# A nanobody against a Tll0287-like domain

The nanobody starts out covering a largely hydrophobic surface of helices, strands and loops on a Tll0287-like domain-containing protein from Bdellovibrionales. Every complex here is modelled, and every binding outcome is predicted rather than measured.

Target: MKYIFLLFIVAASSKLYAENKSPAFIKGKKIASELQMVLGKNLLAAIQSKGTVGAIAFCNERAYPITNATAKKEVVFLKRATDKPRNPKNLADQSEAAVISKYKRQLERNISLNPILKEVDEGFEFYSPILTNAMCLQCHGSPKKEISDGVLAKLQTLYPKDQAMGYSINQLRGVFSVRWKKKSSVD

Starting nanobody: QVQLQESGGGSVQAGGSLKLSCAASGRDFELYAMGWFRQAPGQDREFVATIDFLGNTYYADSVKGRFTISRDNAKNTGYLQMNSLKPEDTAVYYCAAWGIFQSPYSLELAYWGQGTQVTVSS

Numbering is sequential along each chain, not an antibody scheme. Changed residues belong to the binder and their contact partners to the target. Each mutant is built on and compared with the working design, the best so far.

## F101Y and Y105W

Q: In CDR3, Phe101 packs against Gln36, Leu39, Ile130 and Phe176, and Tyr105 against Asn170. What do larger aromatics do?

A: The modelled interface deteriorates. Tyr101 keeps the same contacts and Trp105 adds a hydrogen bond to Asn170, so contacts offer no explanation. Burying tyrosine's hydroxyl may be costly, but neither change is isolated.

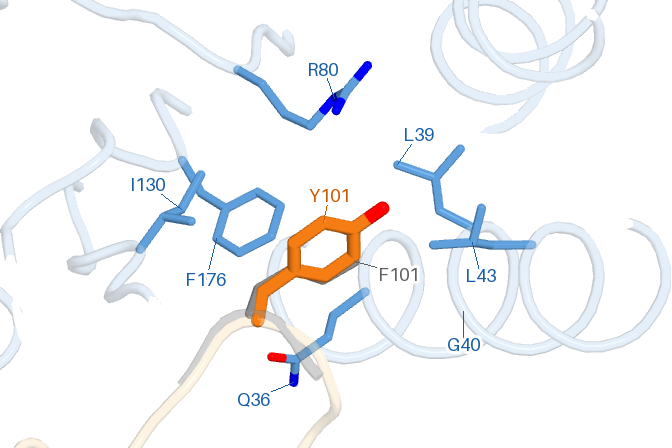
F101Y near target Gln36, Leu39 and Phe176, with the old side chain gray, the new orange and target residues blue. Dashes in these pictures mark polar contacts in a single prediction; the description keeps to bonds found in a majority of the models.

## Y105A

Q: Tyr105 rests on Asn170. What happens without its ring?

A: The mutant scores about level. Ala105 still touches Asn170, suggesting the ring is dispensable.

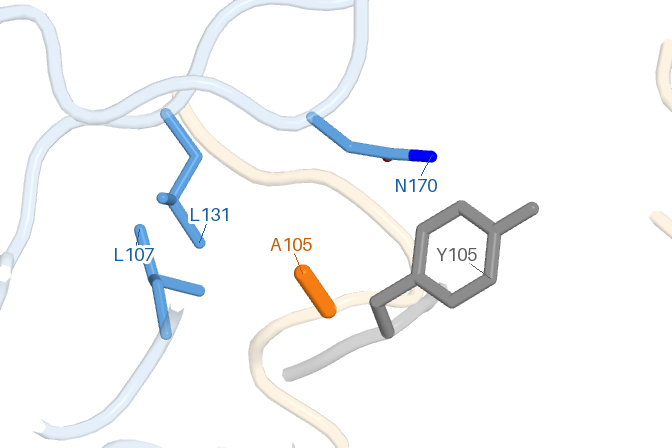
Y105A beside target Leu131 and Asn170.

## A33I and F53M

Q: Ala33 in CDR1 has no steady contact, while Phe53 in CDR2 packs against Leu44 and Met135. How do isoleucine and methionine fare?

A: The pair is computed to be favorable and joins the working design. The pose shifts, Ile33 reaches Asn133, and Met53 keeps only Met135. Isoleucine may fill a gap, though either change could be responsible.

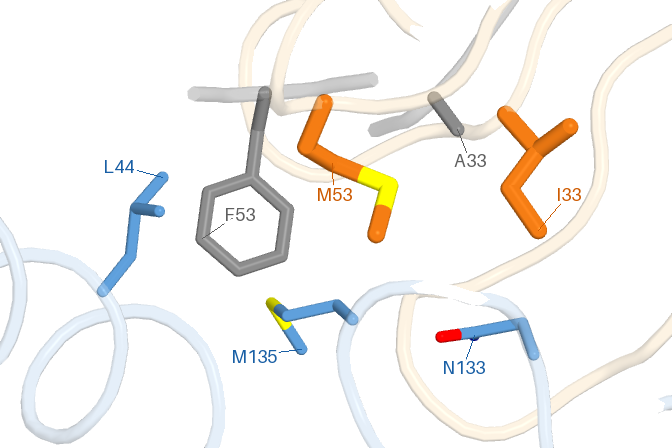
A33I and F53M near target Leu44, Asn133 and Met135.

## D28E and I100R

Q: Asp28 in CDR1 touches Met37 and forms a salt bridge with Lys41. Ile100 in CDR3 packs against Gly40 and Met135. What follows these changes?

A: The modelled interface deteriorates sharply, leaving no reliable placement. Glutamate preserves the charge, so the likelier cause is long, charged arginine in a snug hydrophobic site.

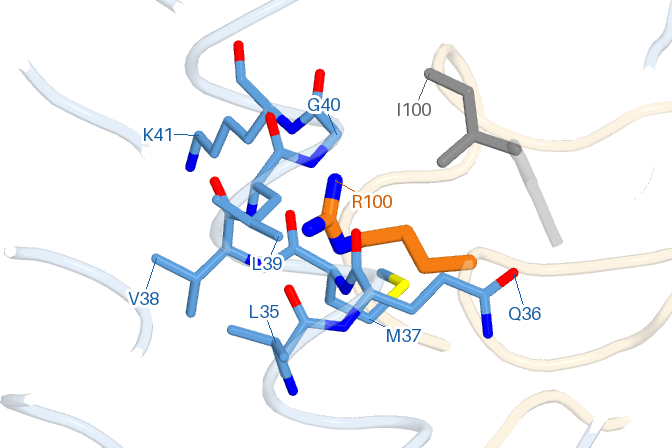
I100R laid onto the earlier pose, near target Gln36, Gly40 and Lys41.

## L54W

Q: Leu54 in CDR2 touches Met135. What does tryptophan do here?

A: The prediction hardly moves. Trp54 adds Asn133, but in the shifted pose the binder's Met53 loses Met135. Gains and losses may cancel.

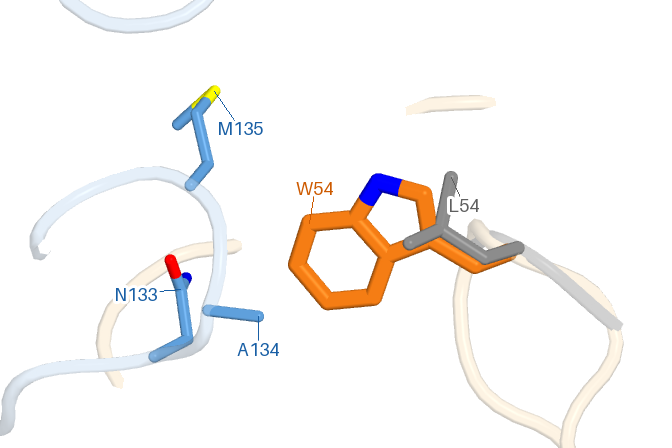
L54W near target Asn133 and Met135, with the old binder laid onto the new pose.

## S106L and L107Y

Q: In CDR3, Ser106 grazes Leu113 and Leu131, and Leu107 grazes Ser112. How does extra bulk fare?

A: It is computed to be neutral. The pose shifts and Leu106 packs against Leu113, Pro129 and Leu131, while Tyr107 finds no steady partner. The binder's Leu31 loses Leu44, perhaps offsetting the gain.

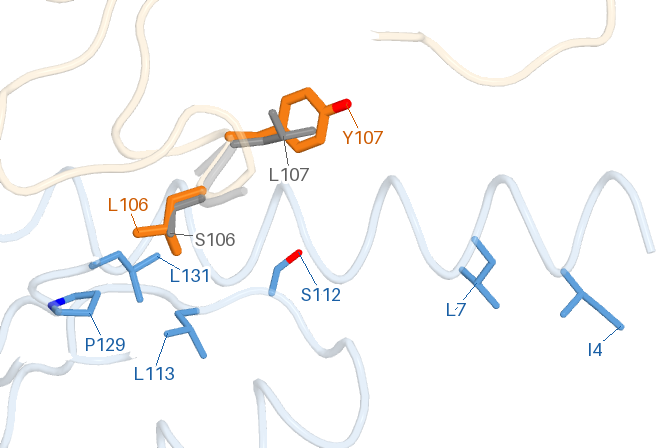
S106L and L107Y near target Ser112, Leu113, Pro129 and Leu131.

## P104A and Y105T

Q: Pro104 in CDR3 lacks a steady contact, and Tyr105 touches Asn170. What happens when both are replaced?

A: The mutant scores much the same. Ala104 brushes Phe8, while Thr105 keeps Asn170 and adds backbone hydrogen bonds to Ser112 and Leu113. Neither original side chain seems essential.

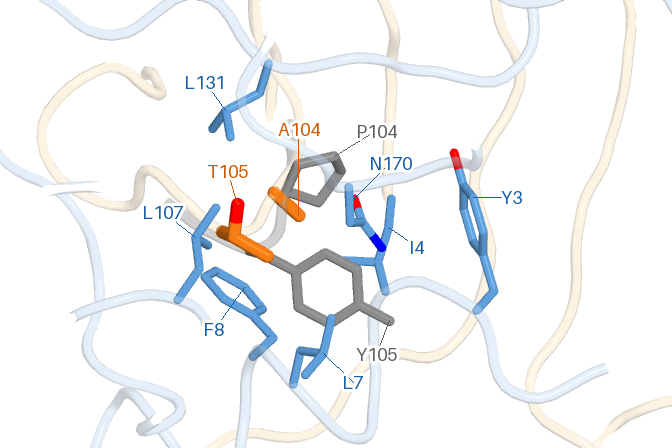
P104A and Y105T near target Phe8, Leu131 and Asn170.

## I100H and F101S

Q: Ile100 touches Gly40 and Met135, and Phe101 now nestles among Gln36, Leu39, Gly40, Leu43 and Phe176. How do polar replacements compare?

A: They score below the working design. The pose shifts, His100 trades Gly40 for Gln36, and Ser101 packs only against Ile130. Backbone hydrogen bonds to Asn133 and Leu131 survive, suggesting that lost hydrophobic packing is the cost.

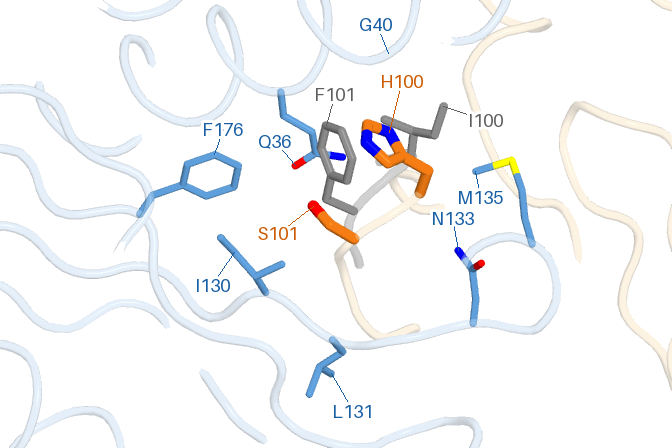
I100H and F101S near target Gln36, Ile130, Met135 and Phe176.

## F101P

Q: Besides filling that pocket, Phe101 hydrogen-bonds through its backbone to Gln36 and Leu131. What does proline do?

A: It is computed to be highly unfavorable, and no dependable pose emerges. Proline removes the aromatic ring and backbone NH while constraining the loop, all plausible costs.

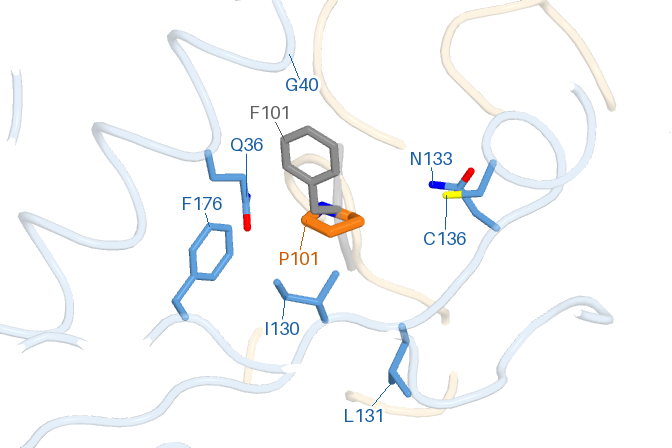
F101P near target Gln36, Leu131 and Phe176.

## P104K

Q: Pro104 has no regular partner. What comes of a positive charge here?

A: The predicted outcome is essentially unchanged, although the pose shifts. Lys104 only skims Ser112 and Asn170, so its charge probably stays in solvent.

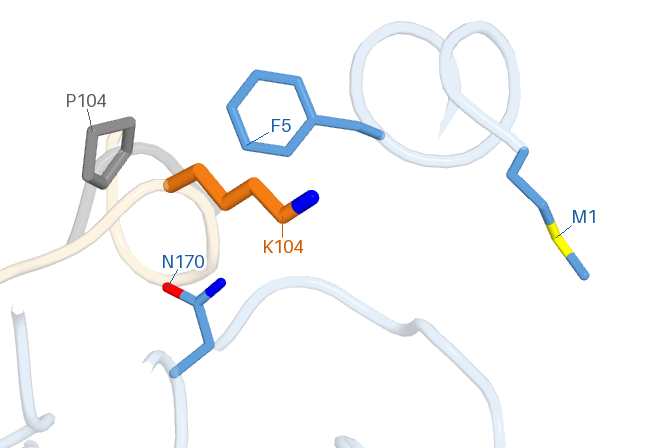
P104K near target Phe5 and Asn170.

## L54I

Q: Leu54 lies against Met135. How does its isomer compare?

A: The two score about alike. Ile54 keeps that contact, which apparently accepts varied hydrophobic shapes.

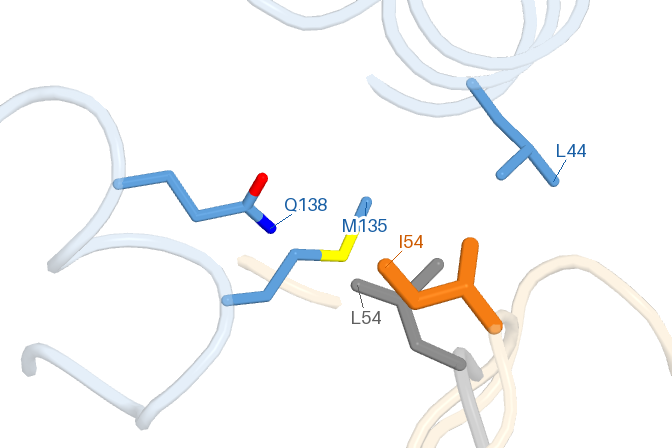
L54I near target Leu44, Met135 and Gln138.

## I100R and F101V

Q: Ile100 contacts Gly40 and Met135, while Phe101 reaches Leu39, Leu43 and Phe176. How do arginine and valine fare?

A: This mutant scores far below the working design and cannot be placed with confidence. Both mutants containing Arg100 behave this way, which casts suspicion on it, but valine may also underfill the pocket.

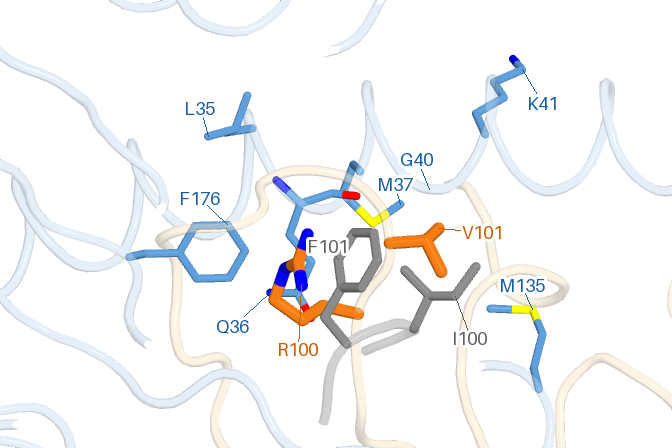
I100R and F101V laid onto the earlier pose, near target Gly40, Met135 and Phe176.

## L31S and Y32L

Q: In CDR1, Leu31 covers Met37, Lys41 and Leu44, and Tyr32 touches Met37. What do smaller residues do?

A: The modelled interface holds about steady. Ser31 just brushes Lys41 and Leu44, and Leu32 keeps Met37. The pose shifts and the binder's Phe101 loses its backbone bond to Leu131, so neither that bond nor Leu31's packing appears indispensable.

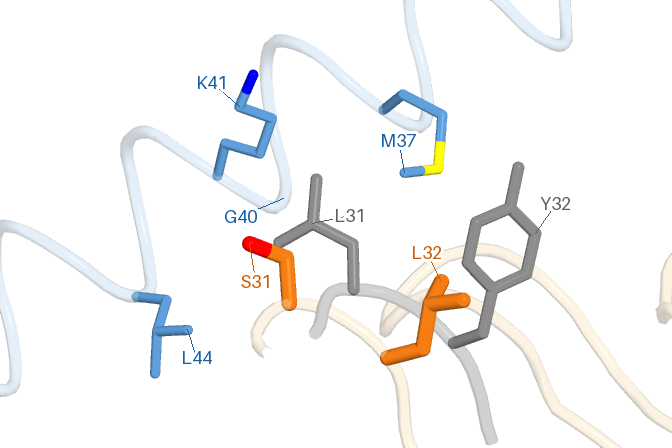
L31S and Y32L near target Met37, Lys41 and Leu44.

## E30D and S103I

Q: Glu30 in CDR1 grazes Leu44. Ser103 in CDR3 touches Leu131 and hydrogen-bonds to Asn170. What is the effect of this pair?

A: It is computed to be unfavorable. Asp30 remains peripheral, while Ile103 packs against Leu131 and Asn170 without the hydrogen bond, and the pose shifts. A bulky nonpolar group may suit this partly polar spot poorly.

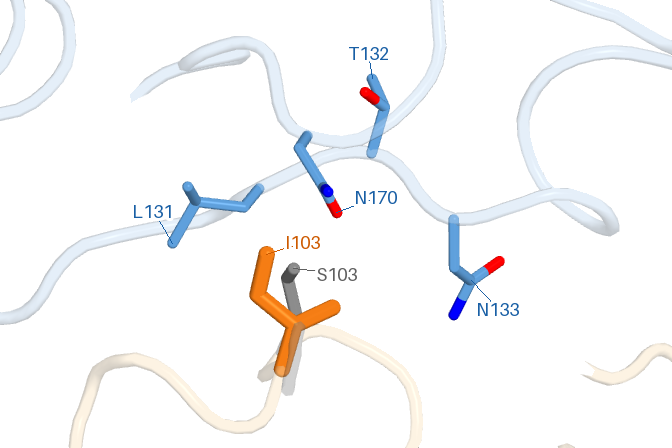
S103I near target Leu131, Asn133 and Asn170.

## L107R and E108D

Q: In CDR3, Leu107 skims Ser112, and Glu108 packs against Tyr17 and Asn114. How do arginine and aspartate compare?

A: The modelled interface improves, and both changes are kept. In a shifted pose, Arg107's backbone hydrogen-bonds to Ser112, while Asp108 lightly touches Ser112 and Asn114. The loop may sit better, but these sparse contacts don't show which change helps.

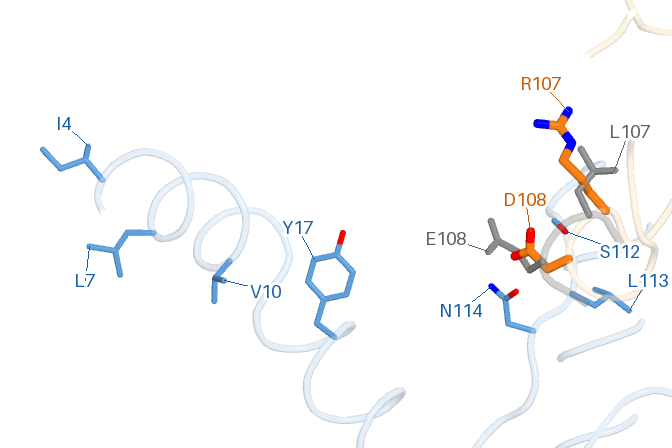
L107R and E108D near target Tyr17, Ser112 and Asn114.

## S103L and L109M

Q: Ser103 contacts Leu131 and Asn170, and Leu109 in CDR3 rests on Pro115 and Pro129. What do longer side chains do?

A: The mutant scores far below the working design. Leu103 keeps both neighbors without hydrogen-bonding, Met109 leaves the prolines for Ser128, and the binder's Ile33 loses Asn133. Bulk at 103 is again suspect, though methionine may contribute.

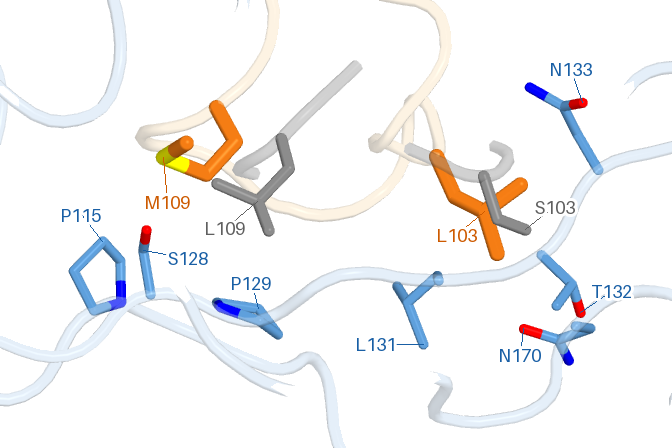
S103L and L109M near target Pro115, Pro129, Leu131 and Asn170.

## L31Q and L109Y

Q: Leu31 now touches Met37 and Lys41, and Leu109 the two prolines. How do glutamine and tyrosine fare?

A: Together they are computed to be neutral. Gln31 makes only glancing contact, while Tyr109 spreads across Lys29, Ser33, Pro115 and Ser128. Both sites may be tolerant, or the effects may cancel.

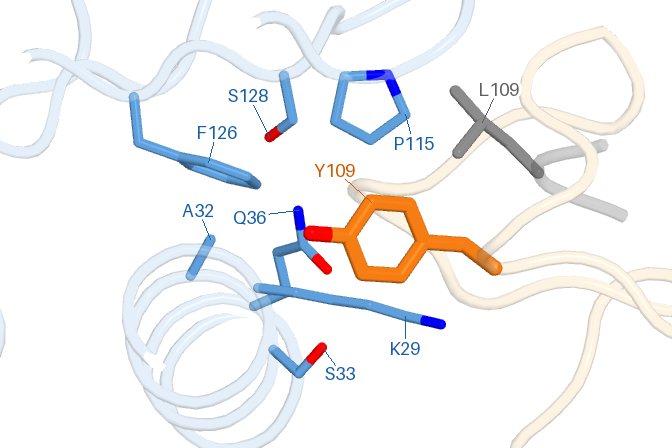
L109Y near target Lys29, Ser33, Pro115 and Ser128.

## S103T

Q: Ser103 packs against Leu131 and hydrogen-bonds to Asn170. What does an added methyl group do?

A: The change is computed to be favorable and is kept. Thr103 retains Leu131 but loses the Asn170 bond, so that bond is evidently not required. Elsewhere, the binder's Asp108 gains a salt bridge with Lys29. Threonine may seat the loop better while staying smaller and more polar than isoleucine or leucine.

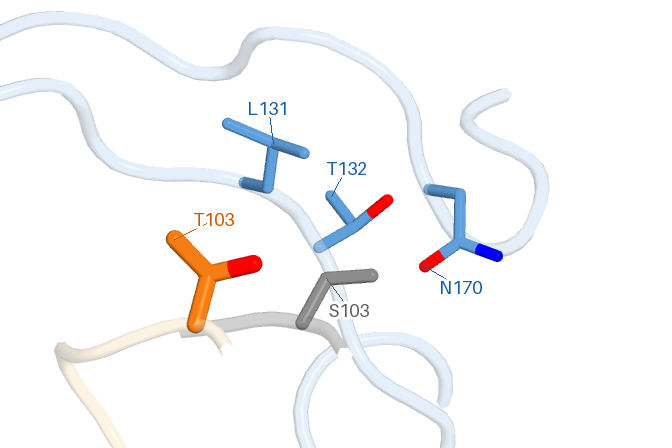
S103T near target Leu131, Thr132 and Asn170.

## The resulting design

The best design carries A33I, F53M, S103T, L107R and E108D. It scores far above the start, and its modelled interface is moderately confident.

Final nanobody: QVQLQESGGGSVQAGGSLKLSCAASGRDFELYIMGWFRQAPGQDREFVATIDMLGNTYYADSVKGRFTISRDNAKNTGYLQMNSLKPEDTAVYYCAAWGIFQTPYSRDLAYWGQGTQVTVSS

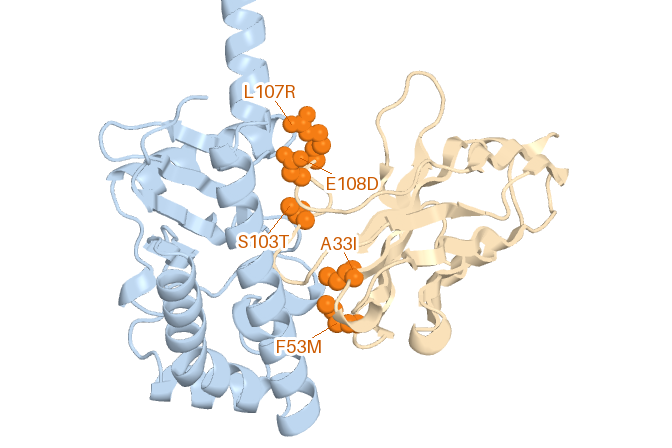
The whole final complex, with the target pale blue, the binder pale orange and side chains that differ from the start as orange spheres.

## What this target wants

The predictions favor a hydrophobic CDR3 anchor: binder Ile100 against target Gly40 and Met135, and binder Phe101 among target Gln36, Leu39, Leu43 and Phe176. At binder position 103, beside target Leu131, they favor small, polar threonine.

Around this core, the favored pairs are binder Ile33 with Met53, against target Asn133 and Met135, and binder Arg107 with Asp108, near target Asn114 and Lys29. Each pair is tested only as a unit. Binder position 54 accepts varied hydrophobic residues, and 31, 104 and 105 appear permissive.

The predictions argue against proline at binder position 101. Less directly, since these changes come with partners, they discourage arginine or histidine at 100, small or hydroxyl-bearing residues at 101, and bulky nonpolar residues at 103.